A nanobody against a Clostridiaceae peptidase domain

A lysine in a β-strand is the most distinctive residue of this site, offering a binder both its backbone for hydrogen bonding and its long side chain as a surface to rest against. It belongs to the target, a peptidase S24/S26A/S26B/S26C domain-containing protein from a Clostridiaceae bacterium. All structures and effects on binding described here are computed, and none has been tested by experiment.

The target sequence is MTYKRIVSCKDLFPLVEELLRQNLRVKFTVSGNSMLPFIRHNKDKVLLGTFCKVKLGDIVLFRICNKYILHRIYKVRGGTVYTIGDACLYSDGSVPVCDVIGRVERIYRGDLSIDCNNVVWCLVFTMWRKLRIFRRQLLYLYTLVARIRRRIIKGV

The starting nanobody is QVQLQESGGGLVQPGGSLRLSCAASGDGVIIIYMGWYRQAPGHQRELVAVKESREDTDYTESVKGRFTISRDNARKMVYLQMNSLKPEDTAVYYCNALILARGTDYYEAEEYWGQGTQVTVSS

The predicted pose of the binder on its target:
Amino acid sequence: MTYKRIVSCKDLFPLVEELLRQNLRVKFTVSGNSMLPFIRHNKDKVLLGTFCKVKLGDIVLFRICNKYILHRIYKVRGGTVYTIGDACLYSDGSVPVCDVIGRVERIYRGDLSIDCNNVVWCLVFTMWRKLRIFRRQLLYLYTLVARIRRRIIKGV
Amino acid sequence: QVQLQESGGGLVQPGGSLRLSCAASGDGVIIIYMGWYRQAPGHQRELVAVKESREDTDYTESVKGRFTISRDNARKMVYLQMNSLKPEDTAVYYCNALILARGTDYYEAEEYWGQGTQVTVSS
């Protein structure tokens, strides 16, 4: 029986940091719902790599208060970035760039492989970010559609 | 291809001891954590013990003081020393690991399970 379970593990991310320092990339399954609708809890994976410079809209892994968080940049000011989860209503606040560990290059959402530098996907991410004031409604719609889809699959 | 292989199961009398072993195979693997789960007939699979690479060891309450998990990172092995065995410990024991393995252009962290080994404590 094959049984996948990936837990956000305090032993994993220190090793990820070390590999990124060696200019190596790491693919792992993301835990948590804060990056819905693009990254699903314990289903979807990301390819994390190093960066020279972060930009608006990047998804980054960063360290805060001995925790590792994977969220999207919505503002950049000098040596500081401001992040928010795609499914979050409230900002994480400011994060020094020196605390940014890595940048997501690709999202593996089921069979869909999303290049985070692809122009079309950059536009989709930009639109999601700009529609922040409607986020509650958009996430509600997403969860409703997902629930209905699950009932249709199970009911058939 | 990463594989986990358990060994050391068998039949033992109450109060006896067994040592389970689990070997991780595959080129260039780094073990993040390894542990043991068990499943008795008619029950859900439950955690028995887990050992993370840094320091944390966690045991389910019913085995504390009787079972000891240990790792040999050089050999890519995890062991479960089971002492003072009780009939309630009868189950299939599964090795579980989170393993960071080299792919084509990146490392991938993924969870793996062994095939299971039967432990039977006679009543």

Numbering runs sequentially along each chain, with no antibody scheme. That lysine is the target's Lys27, and the binder's CDR3 pairs with the backbone there and at Arg25. Nearby on the target lie Lys45, a helical face bearing Asp11, Leu12, Leu15 and Leu19, and an N-terminal loop running from Tyr3 to Ser8. Every edit is made in the binder.

The first step puts aspartate in place of Glu52 in CDR2 and, in CDR3, methionine in place of Leu100, glutamate in place of Asp105 and isoleucine in place of Tyr106. This binder should bind about as avidly as the starting design, which is retained. Met100 reaches beyond the target's Leu19 to Leu15 and Val26, and Glu105 trades a backbone hydrogen bond to Arg25 for a salt bridge. However, Ile106 loses the target's Lys27, and Asp52 still sets a negative charge beside Asp11. Gains and losses may cancel.

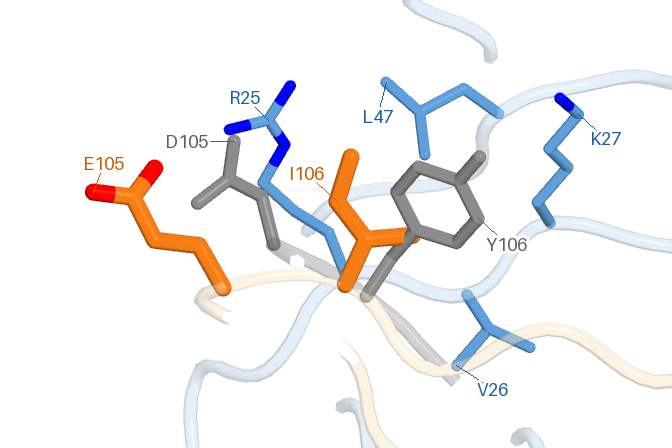
Isoleucine in place of Tyr106 and glutamate in place of Asp105 near the target's Arg25, Lys27 and Leu47, with old side chains gray, new ones orange and target residues blue. The close-ups each come from a single predicted structure, whose polar contacts are dashed; the text follows the consensus of the predictions, so the two can differ.

Arginine in place of Tyr107 and aspartate in place of Glu108, swapped into CDR3, are predicted to impair binding severely. Tyr107 lay against the target's Leu19 and Leu24 while pairing with the strand, and Glu108 formed a salt bridge with Lys45. The variant cannot be placed reliably, but a charge among leucines is a plausible cause.

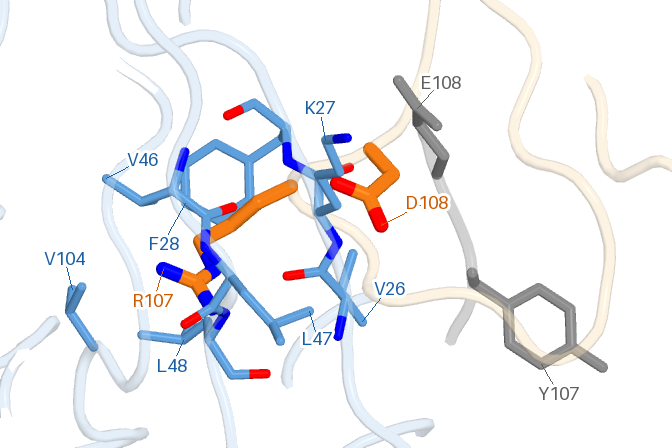
Arginine in place of Tyr107 and aspartate in place of Glu108, overlaid on the earlier pose near the target's Val26, Lys27 and Phe28.

A variant with leucine in place of Tyr33 in CDR1, threonine in place of Arg54 and leucine in place of Tyr106 is set against the starting design, and its computed binding is far inferior. Tyr33 and Arg54 only grazed the target, whereas Tyr106 covered its Arg25, Lys27 and Leu47. Losing that broad ring may matter, but no dependable pose emerges, and isoleucine there was tolerated earlier.

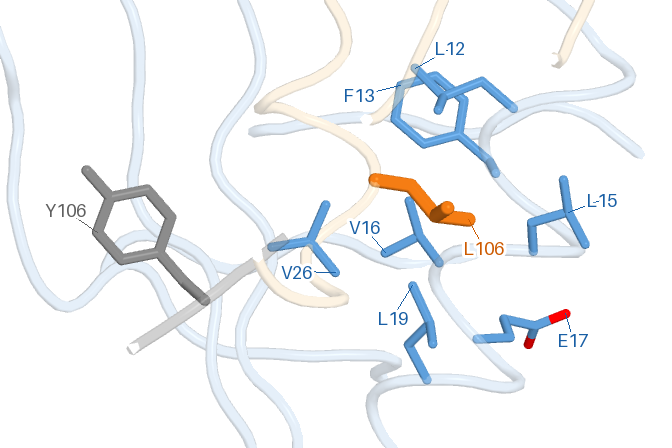
Leucine in place of Tyr106, overlaid on the earlier pose, with the target's Leu15, Leu19 and Val26.

With leucine in place of Ile32, glutamine in place of Ser53 and isoleucine in place of Glu108, the binder is expected to keep about the same affinity, and the starting design stands. Leu32 holds the target's Leu12 but releases Asp11, to which Gln53 keeps a backbone hydrogen bond. Ile108 gives up the salt bridge to the target's Lys45, which therefore seems dispensable here.

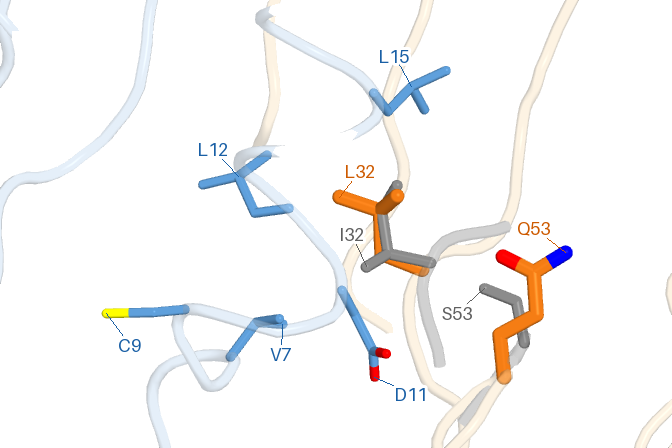
Leucine in place of Ile32 and glutamine in place of Ser53 beside the target's Asp11, Leu12 and Leu15.

In CDR3, tyrosine in place of Leu98 and aspartate in place of Asp's longer relative, Glu110, boost predicted binding, and this becomes the best design so far. Leu98 had no lasting contact, whereas the larger ring reaches the target's Val7, plausibly burying more nonpolar surface. Asp110 preserves the salt bridge to Lys45. The target's Arg5 also changes partners, leaving the binder's Tyr37 for Val50 and Glu52.

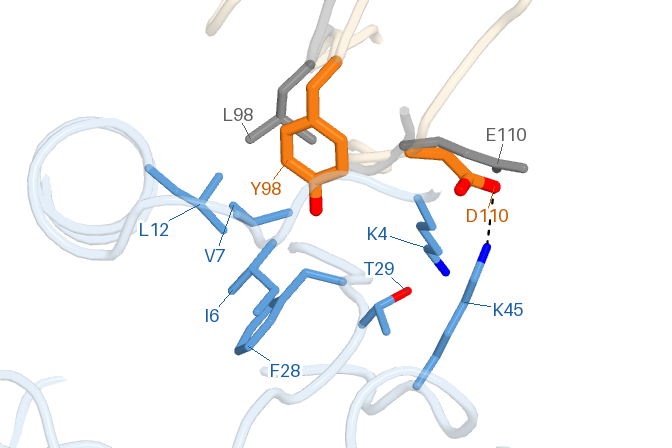
Tyrosine in place of Leu98 and aspartate in place of Glu110 near the target's Val7, Leu12 and Lys45.

The binder with asparagine in place of Tyr33, glutamate in place of Asp58 and aspartate in place of Glu111 should bind about as avidly as the best design so far, and is not kept. Asn33 exchanges the ring's contact with the target's Arg5 for a hydrogen bond to Asp11, Asp111 bonds to the Arg5 backbone, and Glu58 makes no lasting contact. Loss of the salt bridge from the binder's Glu52 to Arg5 may offset these additions.

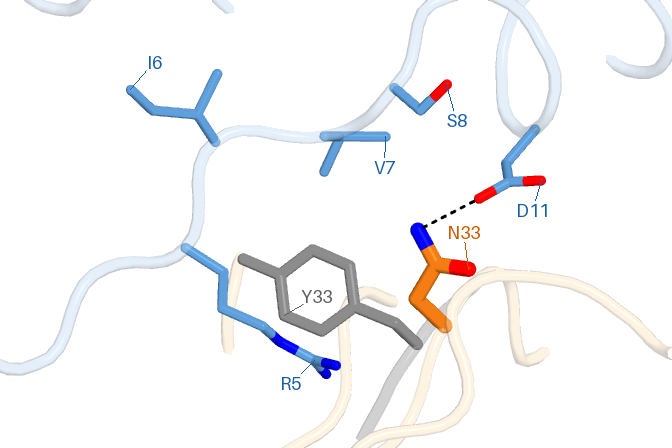
Asparagine in place of Tyr33 beside the target's Arg5, Ile6 and Asp11.

Asparagine in place of Tyr33, now with serine in place of Met34 and asparagine in place of Arg54, improves modelled binding, and all three edits are carried forward. The pose shifts, and Asn33 links the target's Ile6 backbone to Asp11 through hydrogen bonds, a role suited to a short amide. The binder's Ile32 gains the target's Leu15, and its Asn96 gains Ile6. Ser34 only brushes the target, and Asn54 gives up a salt bridge to Asp11. Since Asn33 brought no net gain with other partners, the benefit probably depends on the combination.

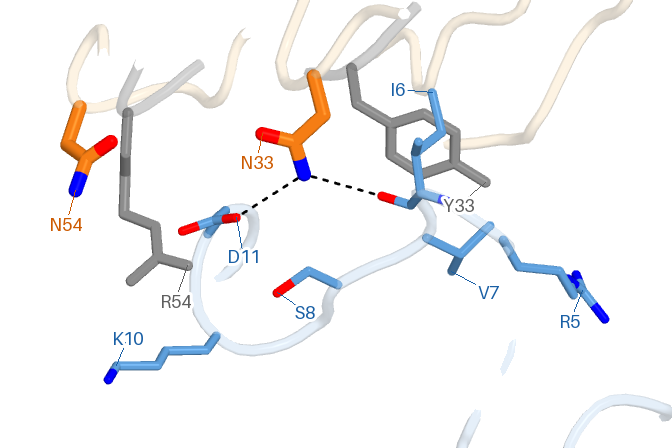
Asparagine in place of both Tyr33 and Arg54 near the target's Ile6, Val7 and Asp11.

The next variant has glutamate in place of Ile32, glycine in place of Ser34, glutamate in place of Asp105 and isoleucine in place of Tyr106. Its computed binding is far inferior to that of the best design so far, and no reliable pose is found. The two CDR3 edits were tolerated in the first step, so suspicion falls on CDR1. Ile32 sat against the target's Asp11, Leu12 and Leu15, where a carboxylate would meet both a like charge and nonpolar surface.

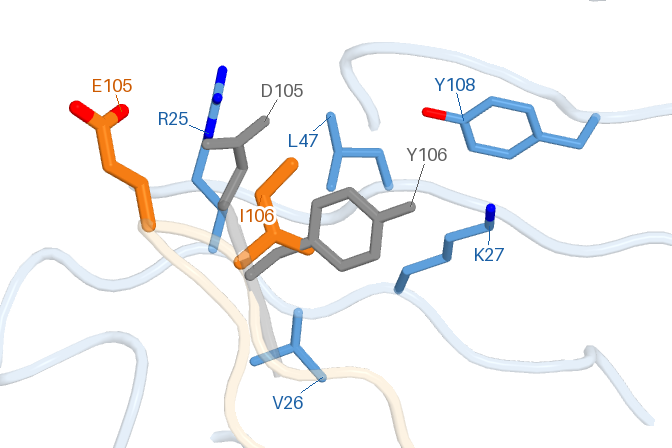
Isoleucine in place of Tyr106 and glutamate in place of Asp105 near the target's Arg25, Lys27 and Leu47.

With aspartate in place of Asn96, leucine in place of Tyr98, glycine in place of Glu108 and glutamate in place of Asp110, the binder is expected to lose much of its affinity. Leu98 keeps the target's Val7 but not Ile6 or Leu12, Asp96 leaves Ile6 for a salt bridge with Arg5, and Gly108 nearly loses Lys27. Glu110 still pairs with the target's Lys45, but charge pairs apparently cannot replace the lost packing.

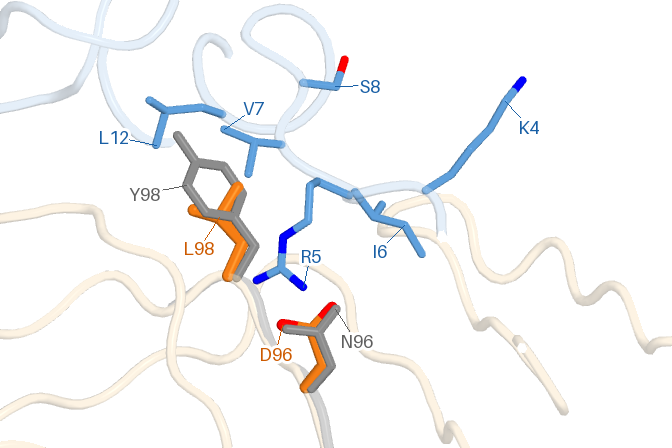
Leucine in place of Tyr98 and aspartate in place of Asn96 near the target's Arg5, Ile6, Val7 and Leu12.

Glycine in place of Asp105 together with aspartate in place of Glu108 reduces predicted binding. Gly105 retains the backbone hydrogen bond to the target's Arg25, and Asp108 still meets Lys27 and Lys45, so the contacts do not explain the loss.

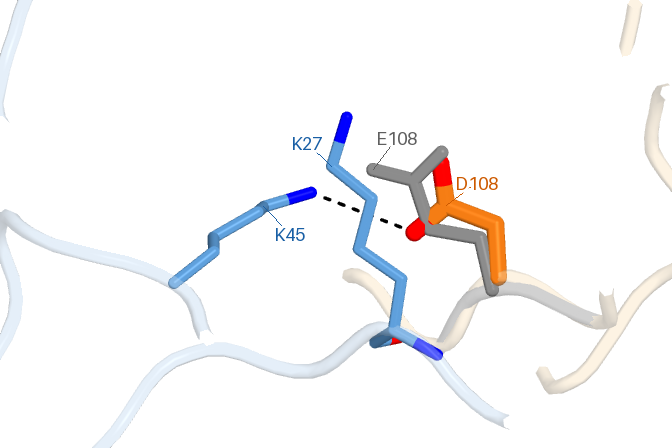
Aspartate in place of Glu108 beside the target's Lys27 and Lys45.

The binder with threonine in place of Ile32, valine in place of Tyr98, proline in place of Asp105 and threonine in place of Tyr106 should bind far less avidly. Thr32 retains only the target's Leu12, Val98 loses Ile6 and Leu12 while gaining Cys9, Pro105 lets go of Arg25, and Thr106 misses Lys27. The pose shifts and the binder's Asn33 leaves Ile6. Shrinking several side chains together probably loosens the whole fit.

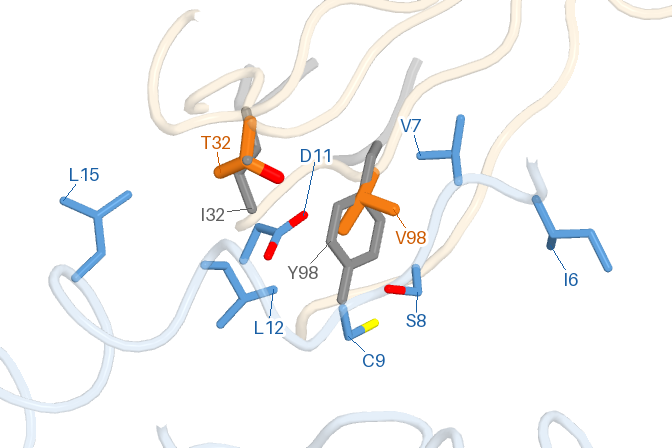
Valine in place of Tyr98 and threonine in place of Ile32 near the target's Ile6, Val7, Leu12 and Leu15.

Swapped into the best design so far, leucine in place of Ile30, glutamate in place of Asp105, leucine in place of Tyr107 and glycine in place of Ala109 impair modelled binding. Leu107 preserves the tyrosine's contacts and Leu30 settles against the target's Leu15. Yet Glu105 only skims Arg25, and Gly109, despite a new backbone bond to Lys45, has no methyl group to offer Leu12. The binder's Ile32 and Asn33 also lose contacts, so the cost may be spread across both loops.

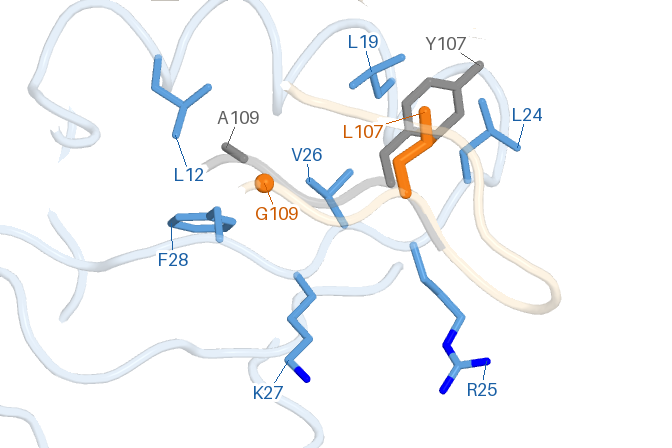
Leucine in place of Tyr107 and glycine in place of Ala109 near the target's Leu12, Leu19, Leu24 and Lys27.

A variant with histidine in place of Asn33, tyrosine in place of Ser53, valine in place of Tyr98 and tyrosine in place of Glu108 is computed to be inferior in binding. His33 loses the hydrogen bonds to the target's Ile6 and Asp11, Val98 reaches only Val7, and Tyr108 keeps Lys27 but cannot form the Lys45 salt bridge. The new contact between Tyr53 and the target's Leu15 seems insufficient compensation.

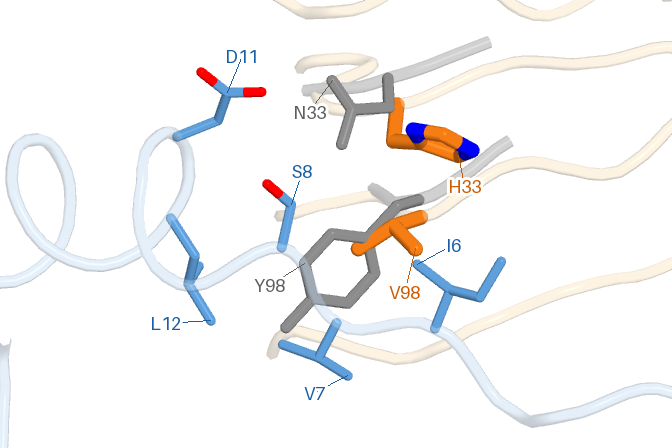
Histidine in place of Asn33 and valine in place of Tyr98 near the target's Ile6, Val7, Asp11 and Leu12.

With valine in place of Ile32 and arginine in place of both Ser53 and Ala109, the binder is predicted to lose affinity sharply. The edited positions largely keep their partners, but the pose shifts and the binder's Asn33 and Asn96 both leave the target's Ile6. The bulky arginines may push the binder out of position, particularly where only alanine lay against the target's Leu12.

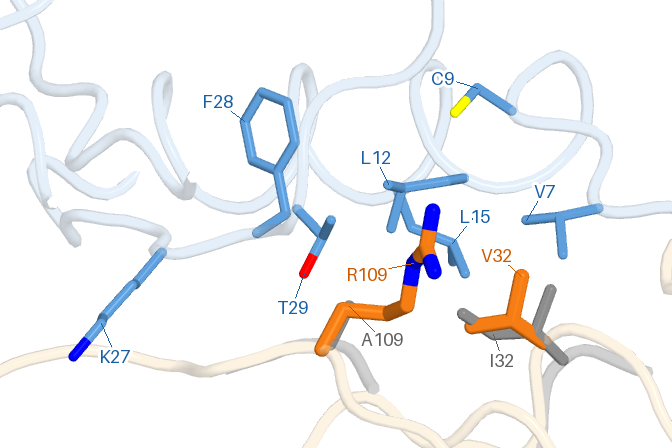
Arginine in place of Ala109 and valine in place of Ile32 near the target's Leu12, Leu15 and Lys27.

In this binder, threonine in place of Asn33, asparagine in place of Ser34 and phenylalanine in place of Tyr98 reduce expected binding. Thr33 holds the target's Ile6 but no longer bonds to Asp11, Phe98 keeps Val7 and Leu12 but loses Ile6, and Asn34 remains marginal. Even close substitutes seem to cover this region less completely.

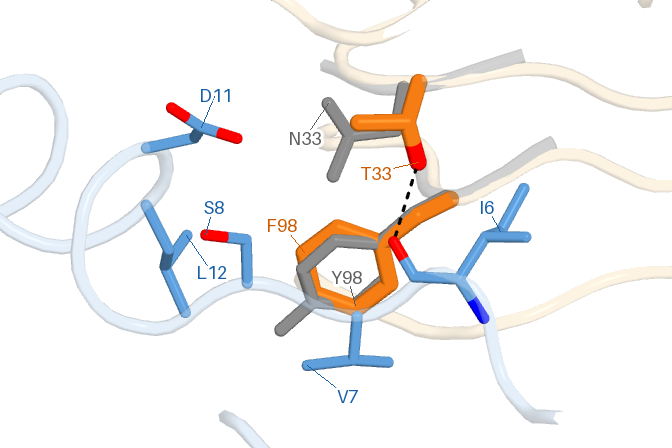
Phenylalanine in place of Tyr98 and threonine in place of Asn33 near the target's Ile6, Val7, Asp11 and Leu12.

The binder with tyrosine in place of Asn96, aspartate in place of Tyr98, tryptophan in place of Tyr106 and isoleucine in place of Tyr107 should bind far less avidly. Trp106 and Ile107 preserve their predecessors' contacts, but Tyr96 turns from the target's Ile6 to Arg5, and Asp98 keeps only Val7. The pose shifts, parting the binder's Asn33 from Ile6 and its Leu100 from Leu19. A carboxylate on the nonpolar patch is a likely contributor.

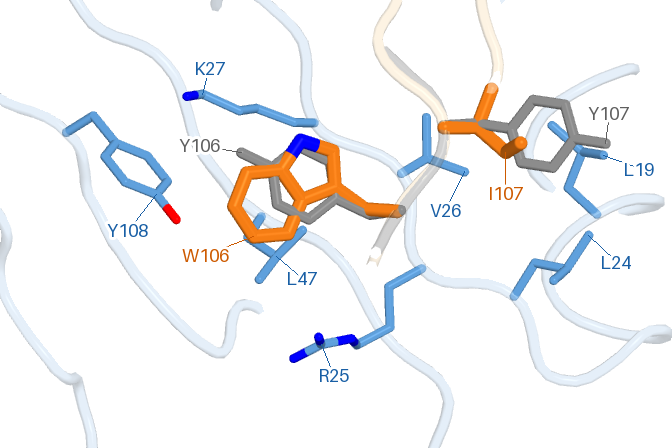
Isoleucine in place of Tyr107 and tryptophan in place of Tyr106 near the target's Leu19, Leu24, Arg25 and Lys27.

Tyrosine in place of Glu52, glutamate in place of Asp58, tyrosine in place of Gly103 and glycine in place of Asp105 boost predicted binding, and are kept. Glu52 had no lasting partner, whereas Tyr52 lies against the target's Lys4, whose long side chain suits an aromatic ring. Glu58 brushes Lys4, Tyr103 makes no persistent contact, and Gly105 keeps the backbone bond to Arg25. The target's Asp11 loses the binder's Ser53 but sits closer against Asn33. The Lys4 contact is a plausible source of the gain, although no variant isolates it.

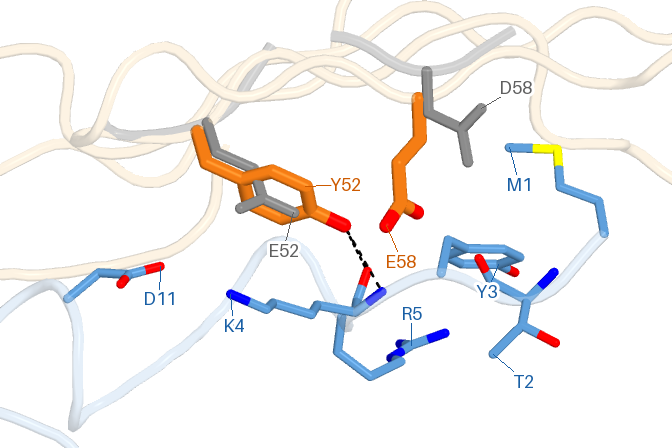
Tyrosine in place of Glu52 and glutamate in place of Asp58 near the target's Tyr3, Lys4 and Arg5.

This is the best design overall, with a confidently modelled interface and predicted binding far better than at the start. Its sequence is QVQLQESGGGLVQPGGSLRLSCAASGDGVIIINSGWYRQAPGHQRELVAVKYSNEDTEYTESVKGRFTISRDNARKMVYLQMNSLKPEDTAVYYCNAYILARYTGYYEADEYWGQGTQVTVSS

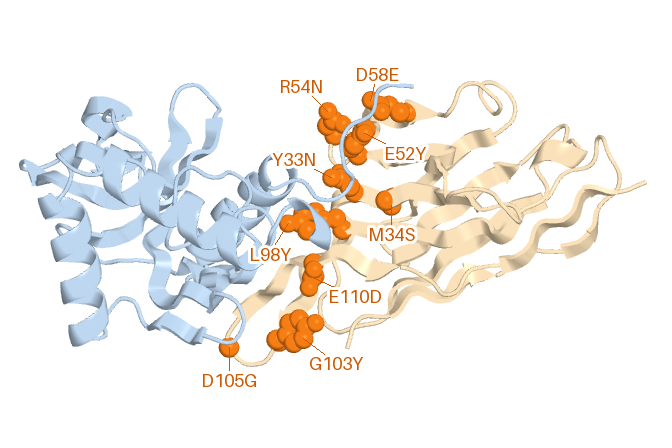
The final complex, with the target pale blue, the binder pale orange and the side chains that differ from the start as orange spheres.

The predictions favor a binder whose CDR3 pairs with the target's backbone at Arg25 and Lys27 through positions 107 and 109. Position 107 appears to want a large uncharged side chain against the target's Leu19 and Leu24, and position 109 an alanine against Leu12. Tyrosine at 106 covers the target's Arg25, Lys27 and Leu47, although isoleucine is tolerated in one setting. Acids at 108 and 110 meet its Lys45, with the first apparently negotiable, and glycine can serve at 105.

Across the target's helix and N-terminal loop, the predictions favor hydrophobic residues at binder positions 32 and 100, tyrosine at 98 spanning Ile6, Val7 and Leu12, asparagine at 33 linking Ile6 to Asp11, asparagine at 96 against Ile6, and tyrosine at 52 beside Lys4. Because the edits came in groups, each preference is an inference. The modelled results argue against charges at binder positions 32, 98, 107 and 109, smaller side chains at 98, and combinations that pull the binder away from the target's Ile6.